# Designing a minibinder against a DUF306 protein

The target was a DUF306 domain-containing protein from Photobacterium.

Target sequence: MKKILLSTLLLTSLLTGCSSSPKDAAALPSTWAVMAIDGHSEPVDALPKQPELVIDNNLTVTYHGCNTLKGKLTLTGPNLLTKNLASTRKMCIQNEQAIVDGFVKRMLTGPSDYLVNQNTLIISSERHTVTFKKVK

Starting binder sequence: DPERMVRLLRLLDNRVDVIAEQASTNEERYARMRQFLDRFFEENGVDRQFQQFLARRMERKFERFRRRSAQQ

Co-folded model of the target and the binder:
């Protein structure tokens, strides 16, 4: 009984402790290079160029991969989504390019959890996580 | 440190998958996961914001396993 209550309380309380502050979102405007998919850098390392996600001060997002994605971020607590996410439809020479573009598109479509600090942006959906590093 | 966060995410995801597959009941799964998460957060000095993010991710992973089990 005590173990069951503690397990349930742990998961539930962690979910409720996520009233994000506006200062966390203030770090979002920047250029972010894709670094890893689900904790693995190998899919990104295989690409000819590291894809980048550009977020401006108006929360317009532009992703530069094989294809370009563009839309407007909406933030709701710990979640983000992108309304009317538009995409070019180029054929990608390497399959890995299409795979990474697909993960980023899925994350931006949302709703996705996000975590942002001075160096790192992490966006996570139900099944997947994409990690970005701030570009200087 | 983005490289450290990537390594921690990878370690956590790998361990969570093992626990999810090996536990025979949902109670056992949550109990083992809680033990693992408490130790993982303590040993790696994970701050509260990152803990909350990781906990939401793990809950989503477990909900997926519950749905798959219920469809049998």
């Amino acid at each position: 009984m005590k173990k069951i209550l503690l397990s349930t309380l742990l998961l539930t309380s962690l979910l409720t402790g996520c009233s994000s502050s506006p200062k966390d979102a203030a770090a979002l405007p920047s250029t972010w290079a894709v670094m890893a998919i689900d904790g693995h850098s190998e899919p990104v390392d295989a690409l000819p160029k590291q894809p980048e996600l550009v977020i401006d001060n108006n929360l317009t997002v532009t992703y530069h991969g094989c294809n370009t994605l563009k839309g407007k971020l909406t933030l709701t607590g710990p979640n983000l989504l992108t309304k009317n996410l538009a995409s070019t439809r180029k054929m990608c020479i390497q399959n890995e390019q299409a795979i990474v573009d697909g993960f980023v598109k899925r994350m931006l479509t949302g709703p996705s959890d996000y975590l942002v600090n001075q160096n790192t942006l992490i966006i996570s959906s139900e099944r997947h996580t994409v990690t970005f590093k701030k570009v200087k | 440190d983005p490289e450290r966060m990537v390594r921690l995410l990878r370690l956590l995801d790998n361990r969570v998958d093992v626990i999810a597959e090996q536990a025979s009941t949902n109670e056992e799964r949550y109990a083992r996961m809680r033990q693992f998460l408490d130790r993982f957060f303590e040993e790696n000095g994970v701050d509260r914001q990152f803990q909350q993010f990781l906990a939401r991710r793990m809950e989503r992973k477990f909900e997926r396993f519950r749905r798959r089990s219920a469809q049998q």

All structures and binding outcomes described here were computed rather than measured.

## Nonpolar contacts of the first and third helices

The first candidate carried the binder changes M5L+R34K. M5 had rested on target T120 and I122, while R34 grazed target L10. Our calculations indicated that the pair disfavored complex formation. No reliable arrangement of the complex emerged, so the cause remained unclear.

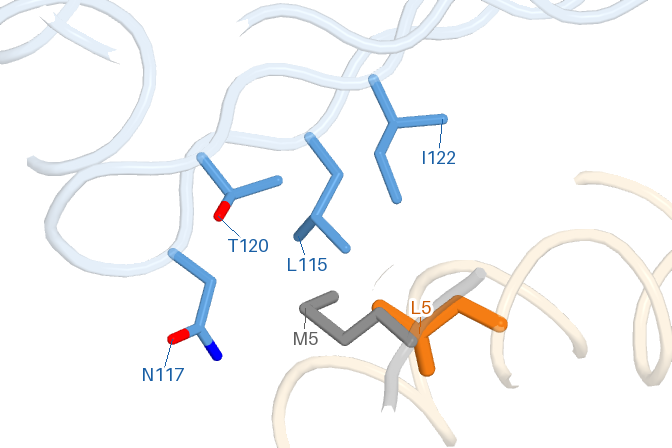
M5L is shown with the old side chain gray, the new one orange, and target L115, N117, T120 and I122 blue. The close-ups each come from a single predicted structure, whose polar contacts are dashed; the text goes by what most predictions agree on, which may be fewer bonds.

V6M+Q49F replaced a valine nestled against target M35, A36, G39 and T131, and a glutamine that hydrogen-bonded to target D24 and touched L115. Predicted affinity declined sharply from that of the starting design. The binder could not be placed reliably, perhaps because one or both larger side chains crowded the interface.

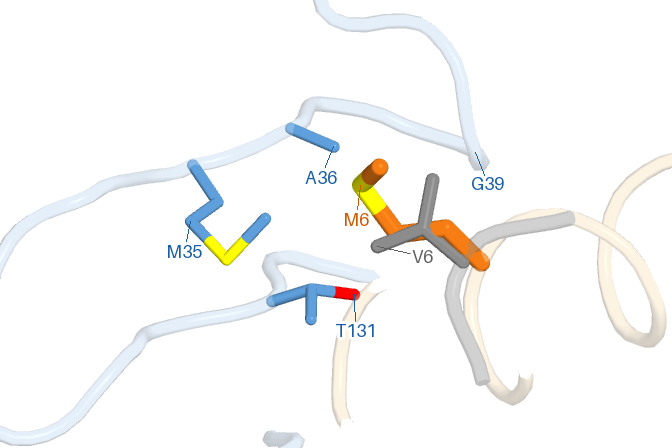
V6M is shown with target M35, A36, G39 and T131.

R34L+F53W altered the peripheral R34 and a ring lying across target D113, Y114, L115, I122 and S124. Modelled binding came out weaker than for the starting design. The geometry was uncertain, although tryptophan may have been too large for the site.

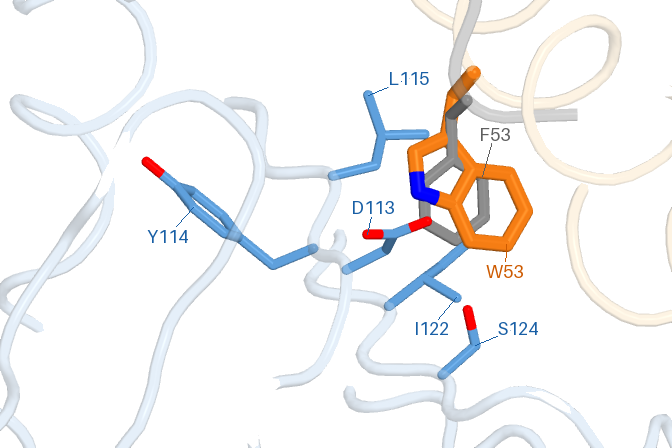
F53W is shown with target D113, Y114, L115, I122 and S124.

## Polar edges and neighboring positions

Q49Y+R64H changed the glutamine bonded to target D24 and an arginine close to the like-charged target R127. The calculations indicated that this disfavored the complex. Y49 kept the D24 bond and added one to the target V116 backbone, while H64 only brushed R127. The ring's bulk or the lost arginine packing may have outweighed the added bond.

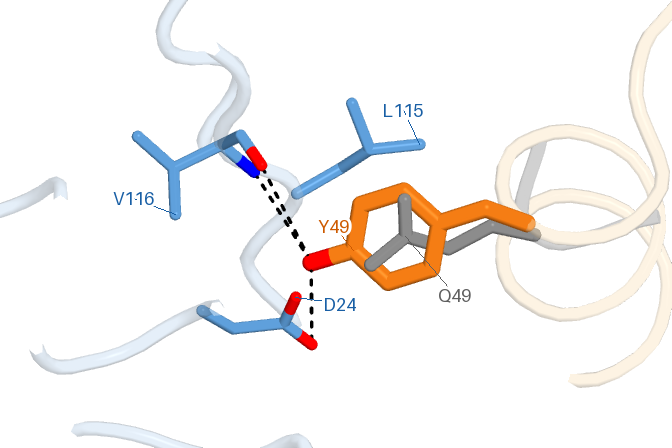
Q49Y is shown with target D24, L115 and V116.

In F50Y+R64K, the original residues had leaned on target L115 and R127, respectively. Predicted affinity fell steeply, and no dependable structure resulted. Since lysine preserved the charge, burial of the tyrosine hydroxyl against a nonpolar surface was a plausible cost, though neither change was tested alone.

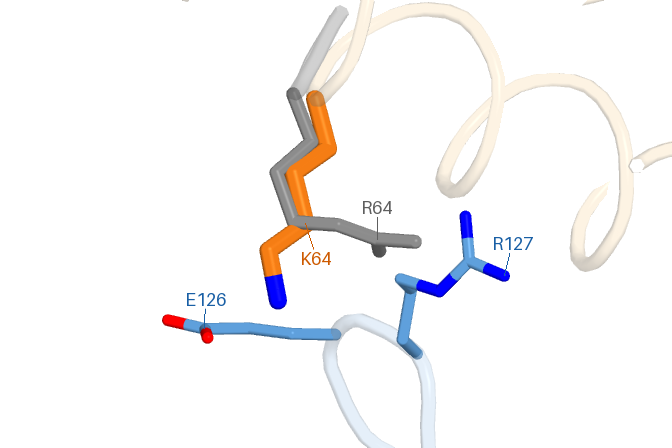
R64K is shown with target E126 and R127.

A31Q changed a second-helix alanine that had no persistent target contact. Computed binding came out about equal to that of the starting design, which was retained. Glutamine found no steady partner either, which probably explained the indifference.

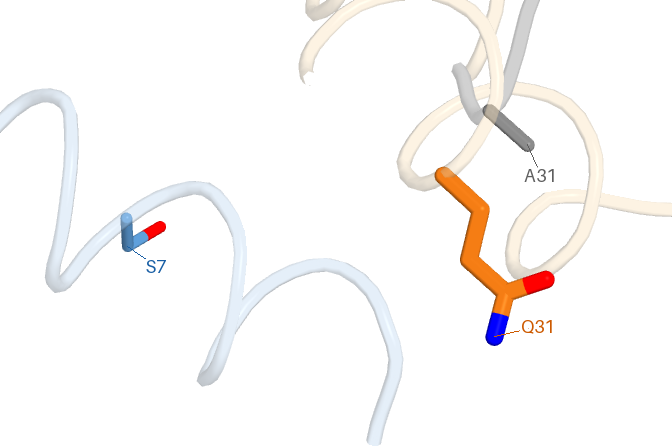
A31Q is shown with target S7.

R64Y+R67E replaced the arginine beside target R127 and another that formed a salt bridge with target E126. Our calculations indicated a neutral effect on complex formation, and neither change was kept. Y64 skimmed R127, and E67 made no lasting contact. The bridge may have been dispensable, or reduced repulsion may have offset its loss.

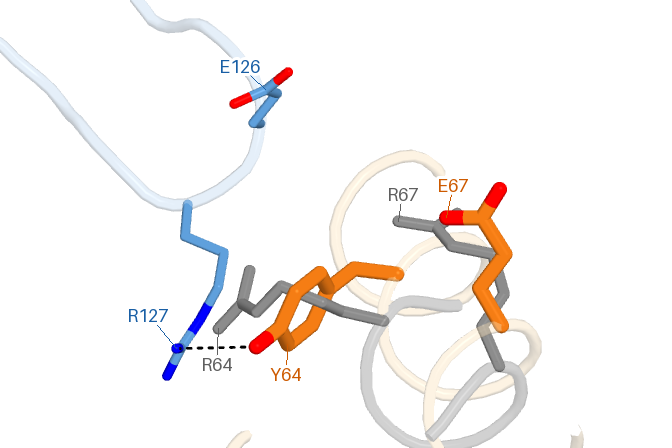
R64Y+R67E is shown with target E126 and R127.

P2K+R57K removed a proline seated against target M35, N119, T120 and K133, and an arginine hydrogen-bonded to target S124, T129 and the H128 backbone. Predicted affinity declined greatly. No trustworthy placement was found, but lysine offers neither proline's compact ring nor arginine's spread of hydrogen-bond donors, and either loss could have mattered.

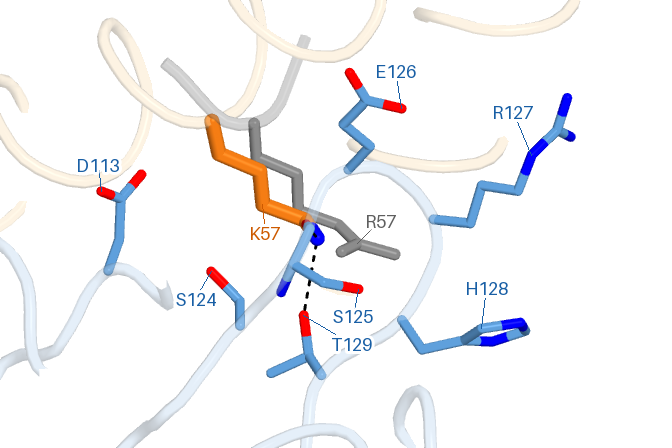
R57K is shown with target D113 and S124 through T129.

M5D+R60K changed the methionine on target T120 and I122, and an arginine that paired with target D113 and touched E126. Modelled binding came out stronger than for the starting design, making this the best design so far. D5 hydrogen-bonded to target N117 and T120, and K60 kept the D113 salt bridge. Binder F50 also reached target I122, while binder P2 lost T120. The new hydrogen bonds offered a likely explanation, but the two changes were not separated.

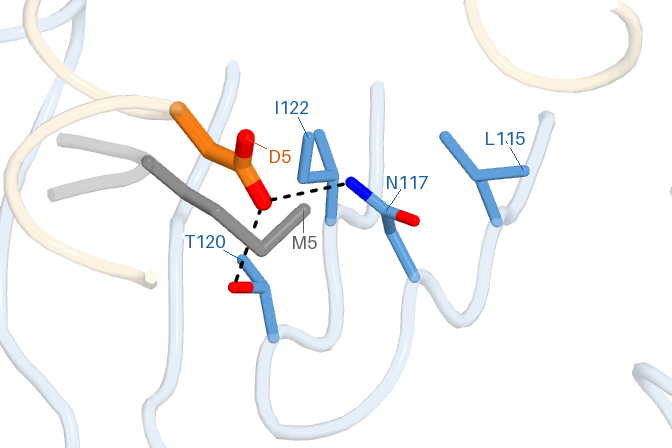
M5D is shown with target L115, N117, T120 and I122.

On this background, Q49N shortened a glutamine that now only brushed target S21, K23, D24 and L115. The change was computed to be neutral toward complex formation and was set aside. N49 hydrogen-bonded to D24 and rested on L115, apparently with little net benefit.

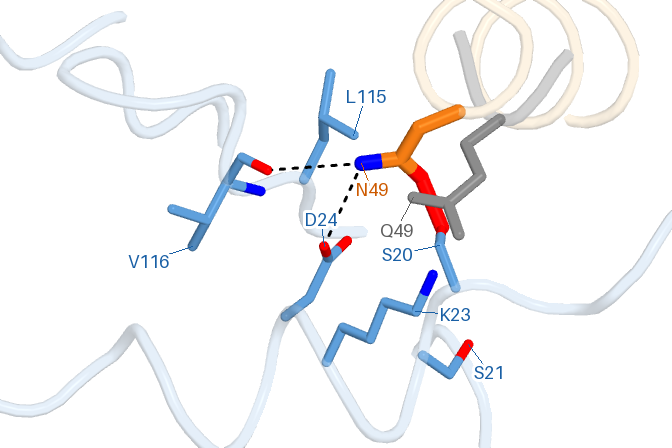
Q49N is shown with target S21, K23, D24, L115 and V116.

R68E reversed the charge of a third-helix residue with no steady target partner. Predicted affinity improved over the best design so far, and the change was carried forward. E68 formed a salt bridge with target R127. Both that pairing and the reduced positive charge near R127 may have helped.

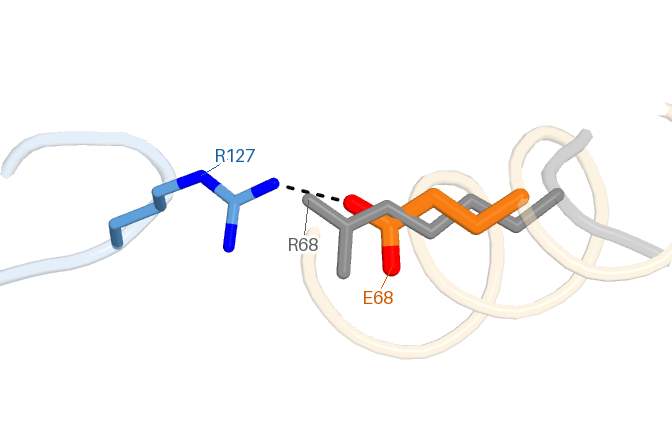
R68E is shown with target R127.

## The target's strands and adjoining loops

V6F enlarged the valine lying against target M35, A36, G39 and T131. Computed binding came out far weaker than for the best design so far. F6 touched the same residues. Together with the candidate containing V6M, this suggested a shallow site suited to a small side chain.

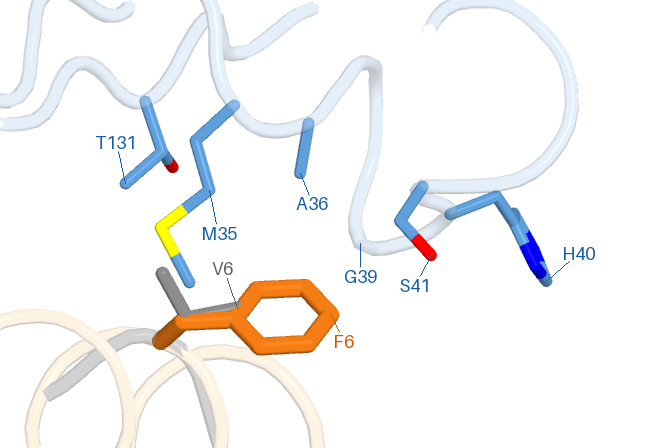
V6F is shown with target M35, A36, G39 and T131, with the old binder overlaid on the new pose.

L9F replaced a leucine that by then rested on target T129. Our calculations indicated that it strongly disfavored complex formation. F9 still met T129, so the contacts did not explain the loss, although a rigid ring may have fitted less well.

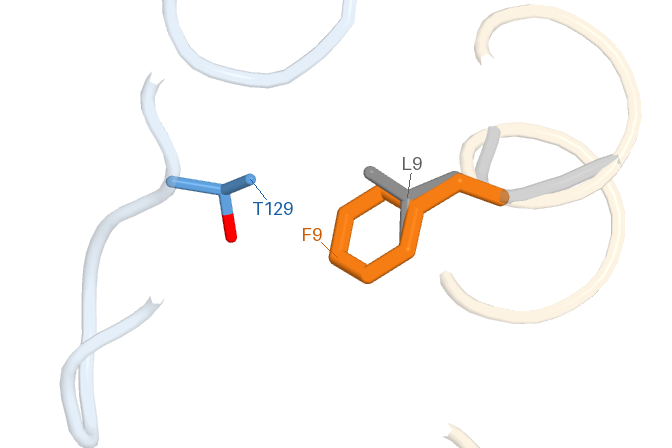
L9F is shown with target T129, with the old binder overlaid on the new pose.

Q49F+E68K altered the glutamine grazing target K23, D24, L115 and V116, and the glutamate paired with target R127. Predicted affinity dropped markedly. F49 lay against target S21, and K68 had no stable contact. An aromatic ring in polar surroundings and restored positive charge near R127 could each have contributed.

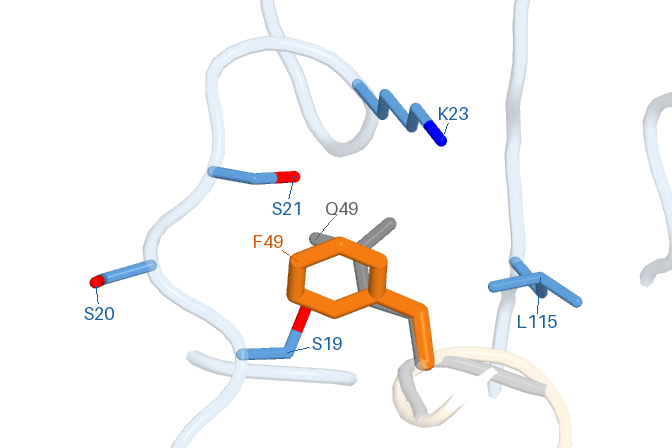
Q49F is shown with target S21, K23 and L115, with the old binder overlaid on the new pose.

D5H+D47H replaced the aspartate bonded to target N117 and T120, and a loop aspartate that lightly touched N117. Modelled binding came out much weaker. H5 sat on target T120 and I122 without those bonds, and H47 had no steady partner. Binder F50 lost I122, although binder R10 gained a hydrogen bond to target H40. Losing the D5 bonds was a plausible cause, though not an isolated one.

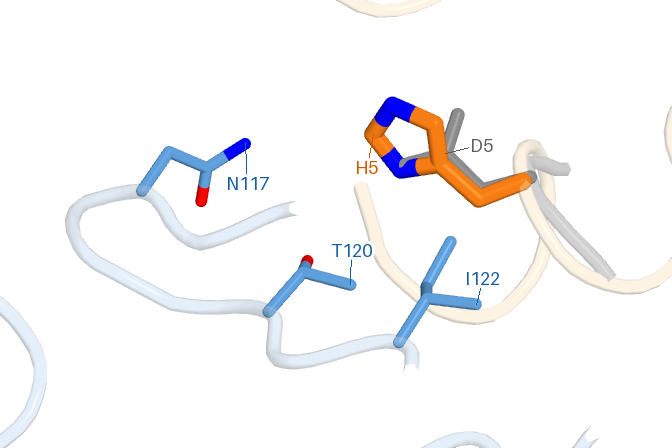
D5H is shown with target N117, T120 and I122, with the old binder overlaid on the new pose.

R64W exchanged the arginine lying against target E126 and R127. The calculations indicated a neutral effect, and the change was not kept. W64 rested on R127, and binder R57 gained hydrogen bonds to the target R127 and H128 backbone, but binder E68 lost its salt bridge. Gains and losses may have cancelled.

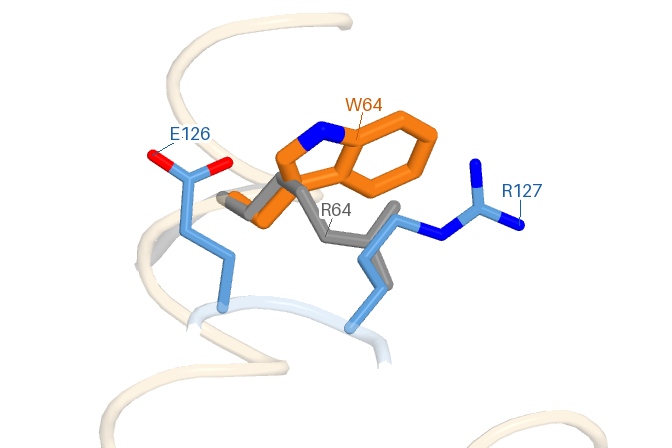
R64W is shown with target E126 and R127, with the old binder overlaid on the new pose.

## The rim along the second and third helices

E42A+Q49N changed a glutamate without lasting target contact and the glutamine loosely touching target K23, D24, L115 and V116. Predicted affinity improved greatly, and both changes were kept. N49 hydrogen-bonded to D24 and the V116 backbone, A42 found no steady partner, and binder R57 lost its bond to target T129. The compact amide may have fitted better, but Q49N alone had been neutral before R68E, so an indirect contribution from E42A or the background remained possible.

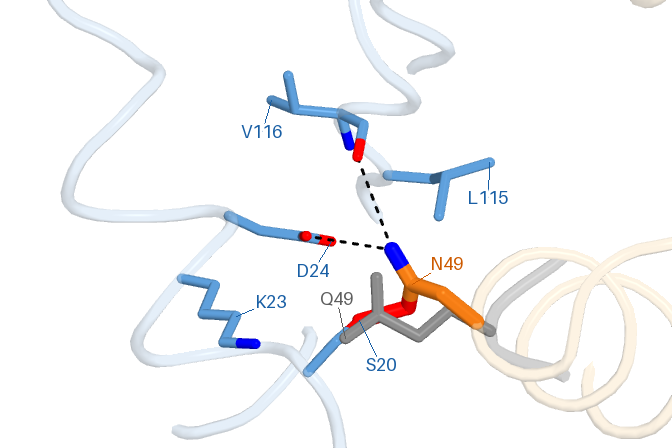
Q49N is shown with target K23, D24, L115 and V116.

Y30E+S69A replaced two residues that made no persistent target contact. Computed binding came out far weaker than for the best design so far. E30 brushed target S7 and T8, A69 remained unengaged, and binder R57 gained hydrogen bonds to target S124 and T129. These contacts did not account for the decline, which might have reflected a disturbed binder fold.

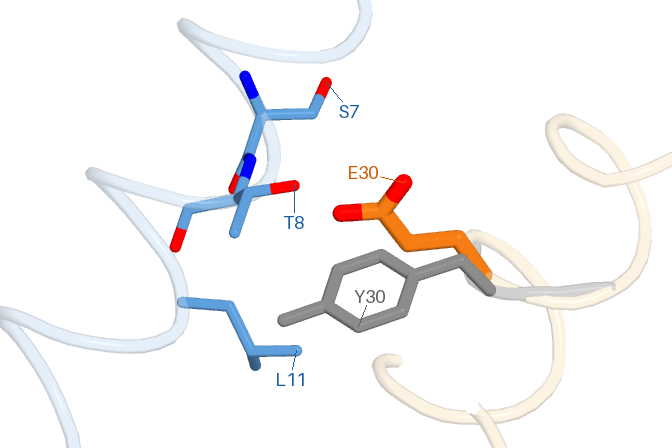
Y30E is shown with target S7, T8 and L11, with the old binder overlaid on the new pose.

R57K+E59M changed an arginine then bonded to the target S125 backbone and a glutamate with no steady target partner. Our calculations indicated that the pair strongly disfavored the complex. K57 hydrogen-bonded to target S124 and T129, and M59 met target L11. Binder E27, R34 and A55 gained contacts with target K3, L10 and L14, respectively, while binder L9 lost T129. Both candidates containing R57K fared badly, suggesting a preference for arginine, although neither isolated it.

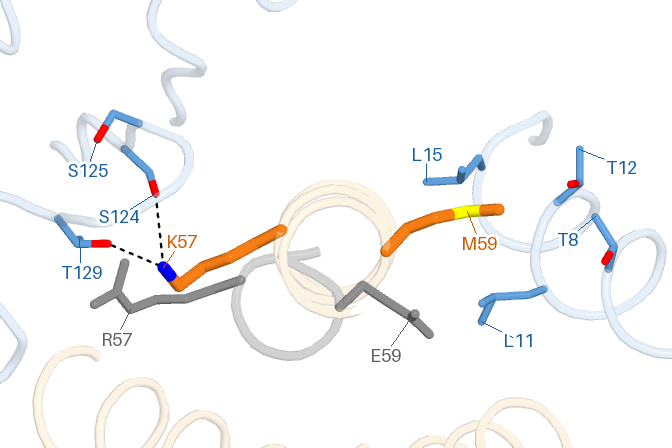
R57K+E59M is shown with target L11, S124, S125 and T129.

## The whole interface

The best design overall carried M5D+E42A+Q49N+R60K+R68E. It was predicted to bind far better than the starting design, with a confidently modelled interface.

Final binder sequence: DPERDVRLLRLLDNRVDVIAEQASTNEERYARMRQFLDRFFAENGVDRNFQQFLARRMEKKFERFRRESAQQ

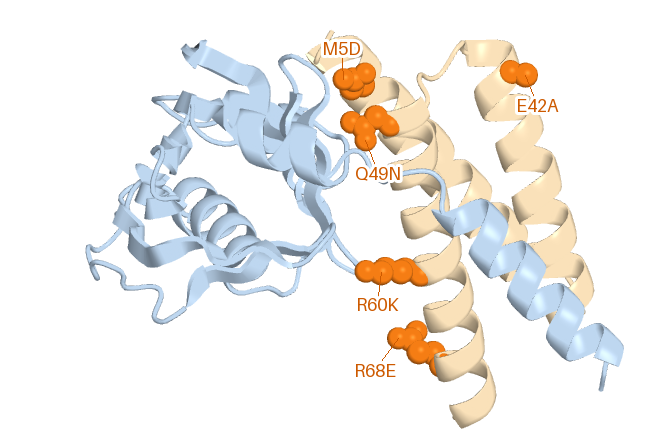
The final complex is shown with the target pale blue, the binder pale orange, and side chains differing from the start as orange spheres.

The predictions favored a closely fitted nonpolar core on the binder's first and third helices: P2 and a small V6 around target M35, L9 against target I122 and T129, and F50 and F53 over target L115 and I122.

Around that core, they favored designs with short hydrogen-bonding side chains, namely D5 facing target N117 and T120, and N49 facing target D24 and the V116 backbone. The preferred binder also kept R57 at the target S125 backbone and matched charges along its third helix, with R56 and K60 opposite target D113, R67 opposite target E126, and E68 opposite target R127. Binder positions 31, 64 and 67 tolerated some substitution.

The predictions argued most directly against phenylalanine at binder positions 6 and 9. From paired changes, they also cautioned against aromatic residues at 49, larger side chains at 50 and 53, lysine at 2, 57 or 68, and replacing D5, Y30 or R34. Extra contacts, including those with the target's N-terminal segment, did not by themselves bring stronger predicted binding.